Designing a minibinder for translation initiation factor 1A

The target is translation initiation factor 1A: MRGQQTPPQQPTRVRTPRENENEVLGVIEQMLGASRVRVRCMDGKLRMGRIPGKLKRKIWVREDDVVIVTPWEVQSDEKCDVIWRYTKGQVDWLNRKGYLDFMR

The starting binder is: QREYSRRDLRFLREFNRFMDEADRFRNRYQNEPETPEIDRTYDRFGRQYERMDQRYYRIKQKYQ

Predicted complex (target, then binder):
């Protein structure tokens, strides 16, 4: 009678970084004003991040927020765009799944 | 090390309340179609964030 998963255990609502899109996890270390931030990234790089103009209305960050960034083509070790910001519940999910081990 | 002034503490509390409200909105609607009302709410949050982030930065610099 019960041959199906009646609740999905964790529907895929938590976006993960898309490696084929050059997406990298990071943590906001400092807000710099004017939609700029300093981001400590999972690849070990410390980048100056920008929230692109078309995303400013949807991406609002503060220190310690976990984000997805895309490094720029030029100065890719130093510069990135912030394209996604996780909520506290989503960060808890990422942490349980091991995505945040680079923060340790 | 140093205590925030009352005025700066009030702003920091307001900023955090705003961020929590914005988070709840985004959590609820990030996977929904953007109706005009939802789009206007995103615009309102975006403008408010833009107004507050400079002052937040200045306060954090002051107490760094």
């Amino acid at each position: 009678m019960r041959g199906q998963q009646t609740p999905p255990q964790q529907p895929t609502r938590v976006r993960t970084p898309r490696e084929n899109e050059n997406e990298v996890l990071g943590v906001i270390e400092q807000m710099l004003g004017a939609s700029r931030v300093r981001v400590r990234c999972m690849d070990g790089k410390l980048r100056m991040g920008r929230i692109p103009g078309k995303l400013k209305r949807k991406i609002w960050v503060r220190e310690d927020d976990v984000v997805i960034v895309t490094p720029w083509e030029v100065q890719s070790d130093e510069k990135c765009d912030v394209i996604w910001r996780y909520t506290k519940g989503q960060v808890d999910w990422l942490n349980r799944k091991g995505y945040l081990d680079f923060m340790r | 090390q140093r205590e925030y002034s009352r005025r700066d503490l009030r702003f920091l509390r307001e900023f955090n309340r705003f961020m929590d409200e914005a988070d709840r909105f985004r959590n609820r609607y990030q996977n929904e179609p953007e109706t005009p009302e939802i789009d206007r709410t995103y615009d309102r949050f975006g403008r408010q964030y833009e107004r507050m982030d400079q002052r937040y930065y200045r306060i954090k610099q002051k107490y760094q």

All structures and changes in binding here are computed, and none has been checked by experiment.

Round 1. Is F45->L an improvement over the starting design?

Prediction: No, it's a step backward. In the binder's second helix, F45 rests against target W60. Leucine still reaches it, but binder D53 and Y56 lose hydrogen bonds elsewhere. The broad aromatic ring may help seat the whole helix.

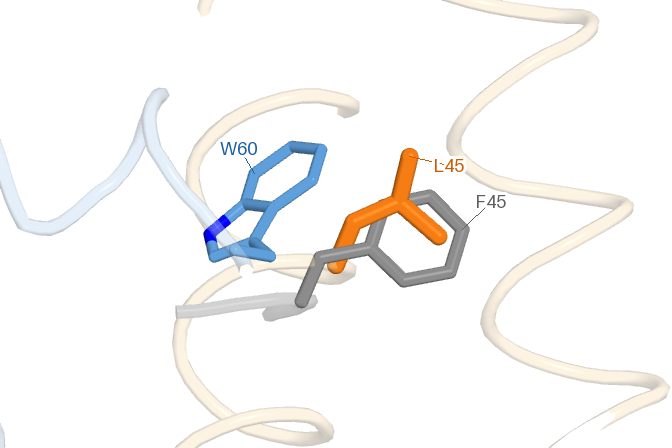
F45->L beside target W60, with the old side chain in gray, the new one in orange and the target in blue. The close-ups each come from a single predicted structure, whose polar contacts are dashed; the discussion ignores those that don't recur across predictions.

Round 2. Where does D23->N belong: stronger predicted binder, weaker, or no change?

Prediction: Stronger binder. D23, in the binder's first helix, forms salt bridges with target R62 and R85. Asparagine gives up both and simply lies against R85. The contacts don't explain the gain, though a neutral amide may cost less to pull out of water. D23->N is carried forward in the running best.

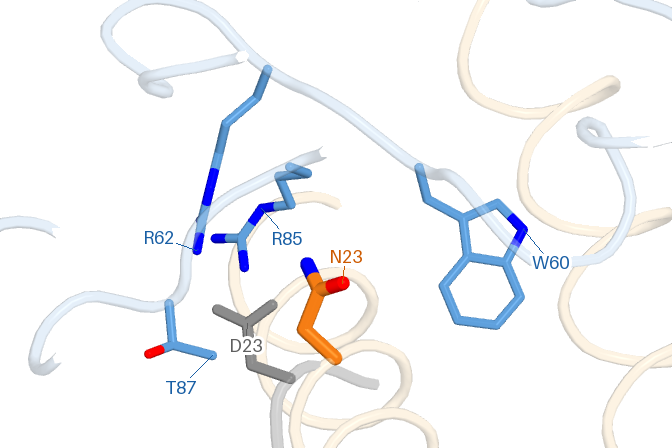
D23->N with target W60, R62, R85 and T87.

Round 3. Does Y57->M raise predicted binding?

Prediction: It doesn't; it lowers it sharply. Binder Y57, late in the second helix, covers target L32 and G33. The methionine variant cannot be placed reliably on the target, so the structural cause is uncertain.

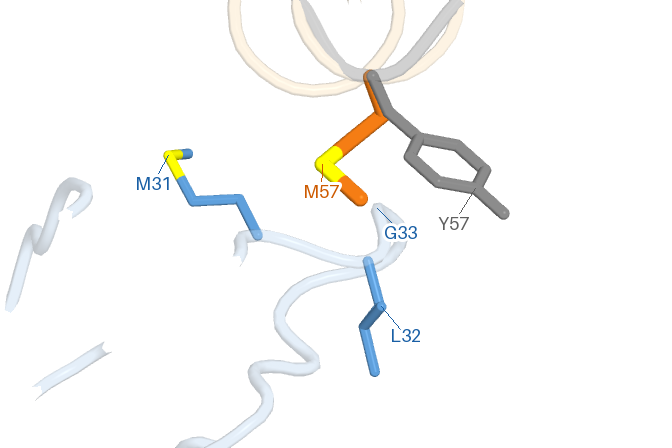
Y57->M laid onto the earlier design's pose, with target M31, L32 and G33.

Round 4. Is D39->S + Y42->M expected to make a weaker binder?

Prediction: No, a stronger one. Both positions lie in the second helix. Serine trades aspartate's salt bridge with target R57 for a hydrogen bond and retains the backbone bond to it. Methionine keeps tyrosine's packing against target K58 and W60 but leaves R57. Neither can be credited alone here, and both join the running best.

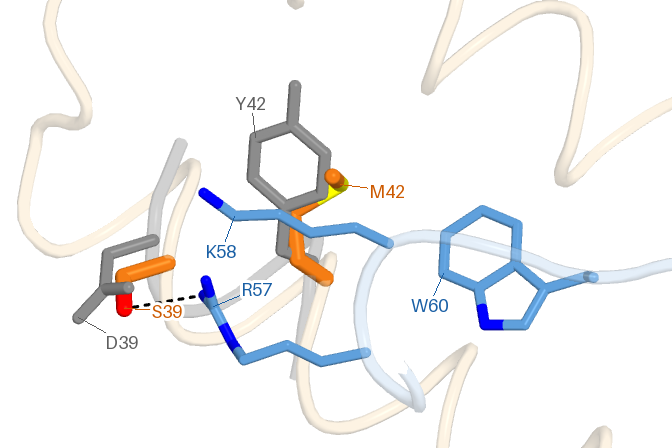
D39->S + Y42->M with target R57, K58 and W60.

Round 5. Does G46->S undermine what the running best does well?

Prediction: No, it keeps pace. The second-helix glycine only grazes target K56, R57 and W60. Serine adds a hydrogen bond to the K56 backbone, perhaps merely replacing one with water. Glycine stays.

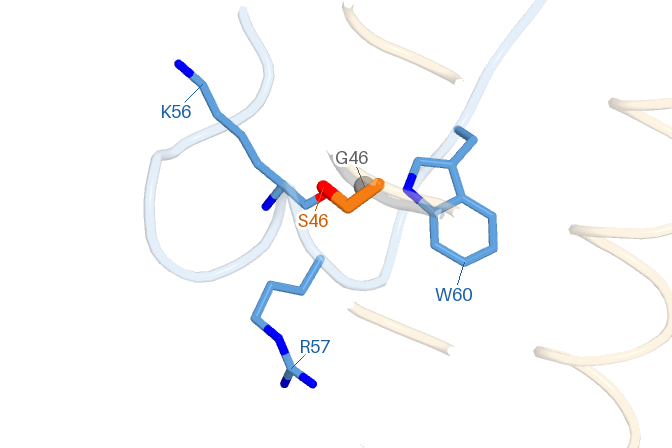
G46->S with target K56, R57 and W60.

Round 6. Does M42->Y improve on the running best?

Prediction: No, it's on par. Restoring tyrosine adds target R57 to the packing against K58 and W60, with no clear benefit. That suggests D39->S supplies the gain in round 4. Methionine stays.

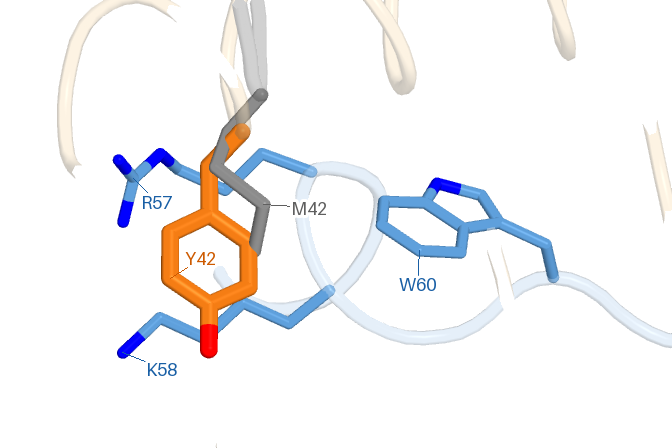
M42->Y with target R57, K58 and W60.

Round 7. Is M42->W + Y57->V modelled as a stronger binder, a weaker one, or no change?

Prediction: No change. Tryptophan spans target R57 as well as K58 and W60, while valine touches target M31 and L32 instead of L32 and G33. Elsewhere, binder K60 gains a salt bridge to target E63, but binder F15 and Y49 leave target M31. Gains and losses may cancel, and the pair is not kept.

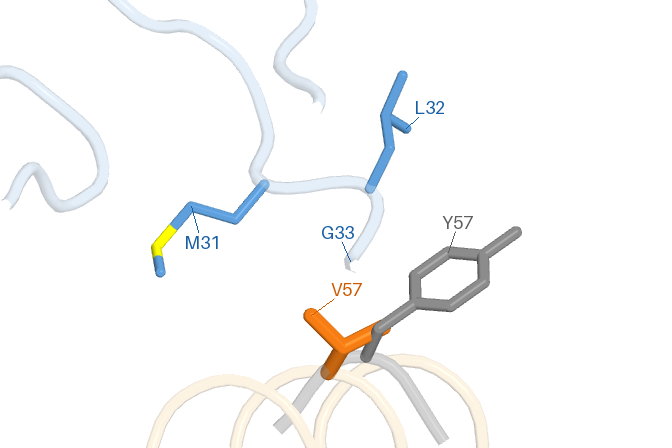
Y57->V with target M31, L32 and G33.

Round 8. Does M19->L + Y49->R increase computed binding?

Prediction: It doesn't; binding falls steeply. In the first helix, M19 contacts target W60, V61 and R62, whereas leucine here reaches only R62. In the second, arginine preserves Y49's hydrogen bond to the target V61 backbone but loses its packing on M31, W60 and V61. Binder D53 also loses its contacts. Reduced hydrophobic cover is a plausible cause, though this round cannot separate the substitutions.

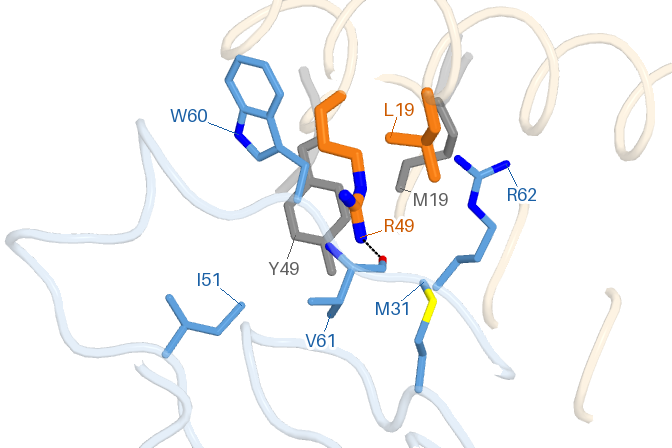
M19->L + Y49->R with target M31, I51, W60, V61 and R62.

Round 9. Does N23->D + S39->E weaken predicted binding?

Prediction: Yes, by a wide margin. Aspartate regains its salt bridges to target R62 and R85 but loses the hydrogen bond that N23 makes to the target W60 backbone in the running best. Glutamate drops serine's bonds to target R57 and finds no lasting partner, and binder E34 loses its salt bridge to that arginine. Either substitution could contribute.

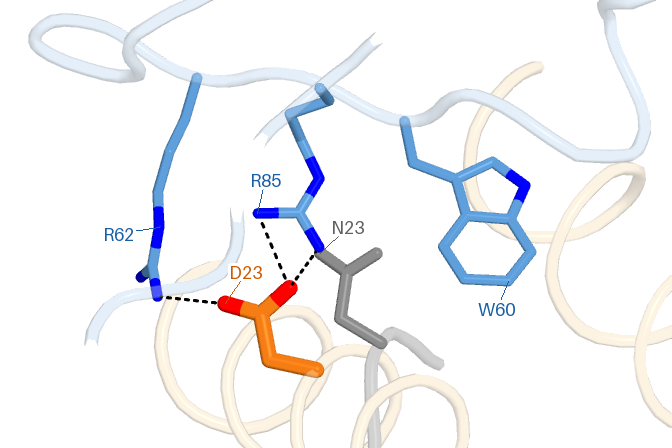
N23->D with target W60, R62 and R85.

Round 10. Does N23->D alone undermine the running best?

Prediction: Yes, severely. Salt bridges to target R62 and R85 again replace the bond to the W60 backbone, and binder R26 ends up near the similarly charged target R85. Asparagine's side chain can donate a hydrogen bond and aspartate's cannot, which may help explain why both this round and round 2 favor the amide.

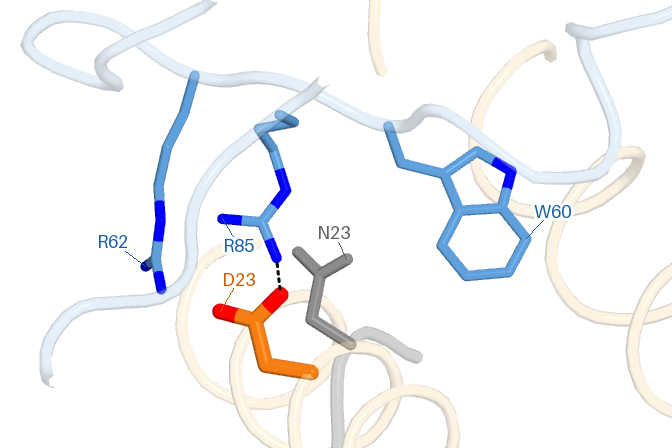
N23->D beside target W60, R62 and R85.

Round 11. Is M42->D + D43->E an improvement over the running best?

Prediction: No, it's about level. Aspartate at 42 gives up packing on target W60, forms a salt bridge with K58 and touches R57. Next door, glutamate keeps position 43's salt bridge to target R57 and also leans on it. Binder E34 and S39 each lose an interaction with that arginine, possibly offsetting the gains. Neither substitution is kept.

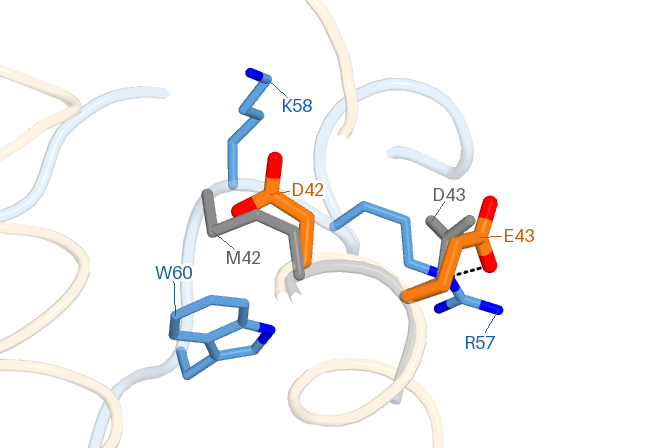
M42->D + D43->E with target R57, K58 and W60.

Round 12. Which bin fits N27->L + N31->L: stronger predicted binder, weaker, or no change?

Prediction: Weaker binder. Before and after, position 27 in the first helix only brushes target T87, and position 31 in the binder's loop has no steady partner. Binder R26 moves near the positive target R85, but otherwise the contacts explain little. The leucines may add greasy surface with nothing to bury it against.

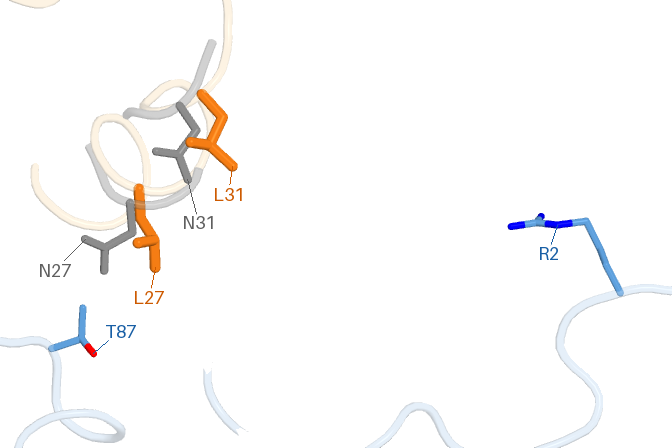
N27->L + N31->L with target R2 and T87.

Round 13. Does F45->V raise modelled binding?

Prediction: It doesn't; it lowers it greatly. Valine still touches target W60, but binder N23 loses its hold on target W60 and R85, and binder M19 leaves target V61. As with leucine, a smaller side chain seems to unsettle the surrounding interface. Valine's poor fit to helices may add to the cost.

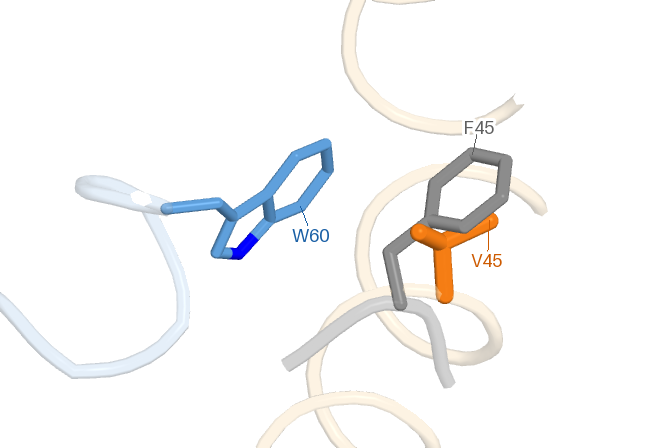
F45->V with target W60.

Round 14. Is D53->F expected to make a weaker binder?

Prediction: Yes, much weaker. D53, in the binder's second helix, sits against target G33 and hydrogen bonds to the backbone of A34 and S35. Phenylalanine cannot make those bonds and settles on target M31, which binder F15 and Y49 no longer touch. The bulky ring appears to remove a polar anchor and shift the pose.

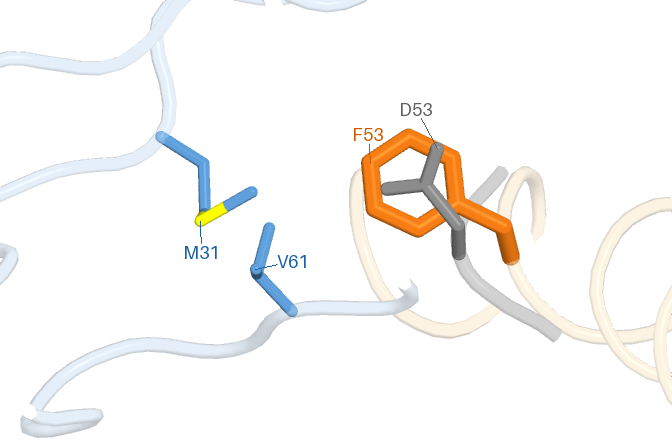
D53->F with target M31 and V61, the old binder laid onto the new pose.

Round 15. Does D43->E undercut the running best?

Prediction: No, it keeps pace. Aspartate's salt bridge to target R57 gives way to a glancing contact, so that bridge seems dispensable, perhaps because binder E34 and S39 also hold the arginine. Aspartate stays.

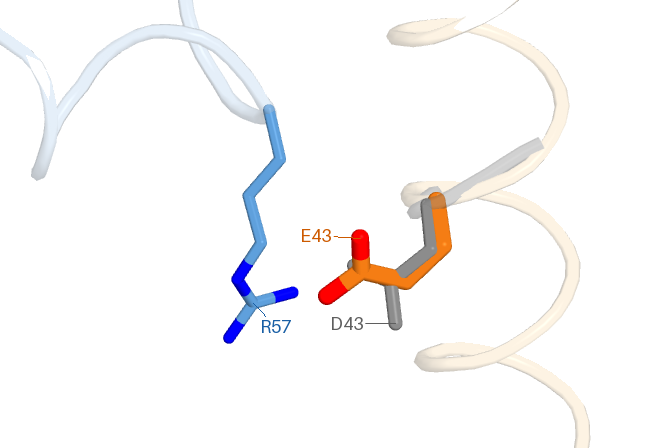
D43->E with target R57.

Round 16. Is M19->L an improvement over the running best?

Prediction: Yes, an improvement. Leucine keeps methionine's packing on target W60 and R62 but loses V61. The contacts don't account for the gain, although a less flexible side chain may cost less to fix in place. The result points to Y49->R, alone or in combination, as the trouble in round 8. M19->L joins the running best.

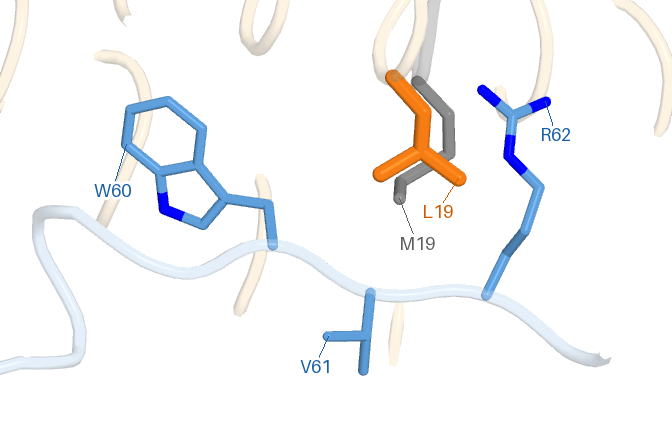
M19->L with target W60, V61 and R62.

Round 17. How does D53->S sort: stronger predicted binder, weaker, or no change?

Prediction: Weaker binder. Serine loses the contact with target G33 and the backbone bonds to A34 and S35, and only skims M31. Binder M42 also lifts off target K58 and W60. With both a small polar residue and a large aromatic one faring worse, aspartate's reach and hydrogen bond acceptors probably matter here.

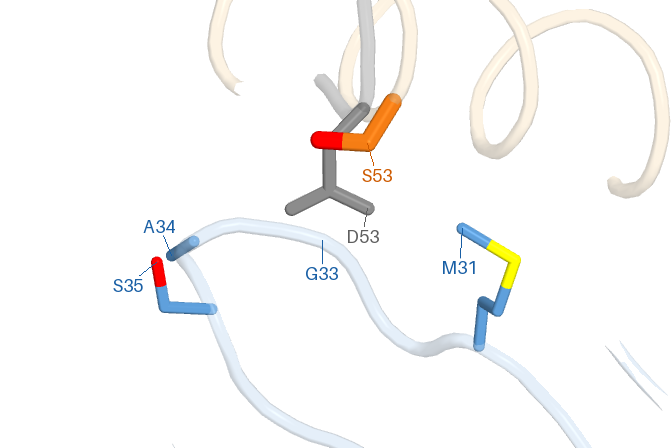
D53->S with target M31, G33, A34 and S35.

Round 18. Does R26->N weaken computed binding?

Prediction: Yes, greatly. In the binder's first helix, R26 lies against target K58 and W60 and hydrogen bonds to the K58 backbone. Asparagine retains all but the K58 packing. Arginine's long side chain may provide important cover, though so modest a change in contacts only partly explains the drop.

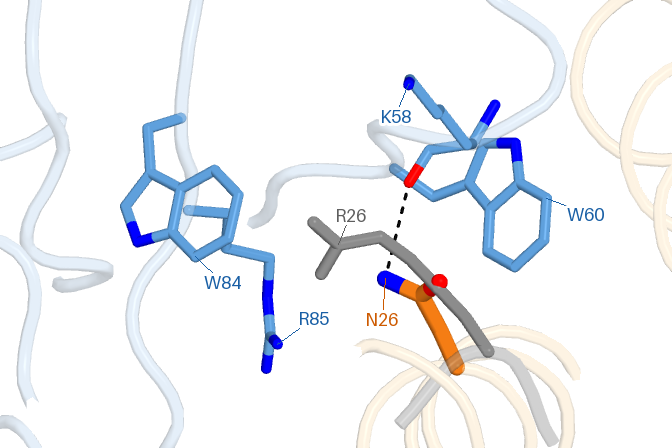
R26->N with target K58, W60, W84 and R85.

The best design overall carries M19->L + D23->N + D39->S + Y42->M and is predicted to bind far better than the start. Its sequence is: QREYSRRDLRFLREFNRFLDEANRFRNRYQNEPETPEISRTMDRFGRQYERMDQRYYRIKQKYQ

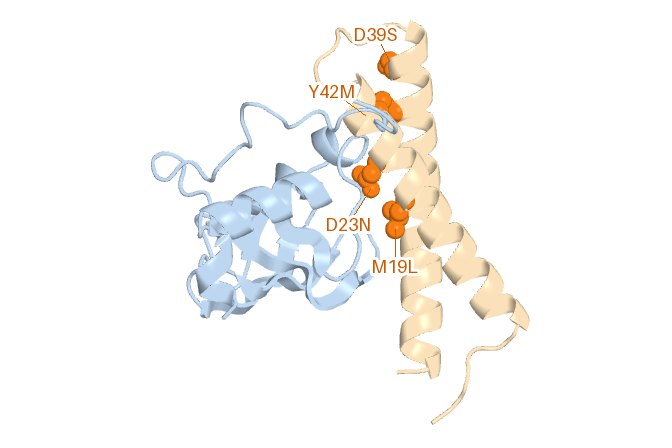
The final complex, with the target in pale blue, the binder in pale orange and the side chains that differ from the start as orange spheres.

The predictions favor a binder that surrounds target W60 from both helices, using L19, A22, R26, M42, F45 and Y49. On the binder, leucine beats methionine at 19, the long arginine beats asparagine at 26, and the aromatic ring beats smaller hydrophobic side chains at 45. Tyrosine is probably worth keeping at 49. Position 42 is more forgiving, while Y57 gives a mixed picture: methionine fares badly, yet valine is tolerated alongside M42->W.

Around that core, the predictions favor well-placed hydrogen bonds: binder N23 to the target W60 backbone, binder D53 to the backbone of target A34 and S35, and probably binder S39 to target R57. They argue against shrinking binder 26 or 45, replacing the aspartate at 53, or placing leucines together at the peripheral 27 and 31. They also caution against adding an acid just because the target offers arginines, since at binder position 23 a neutral amide does better than salt bridges.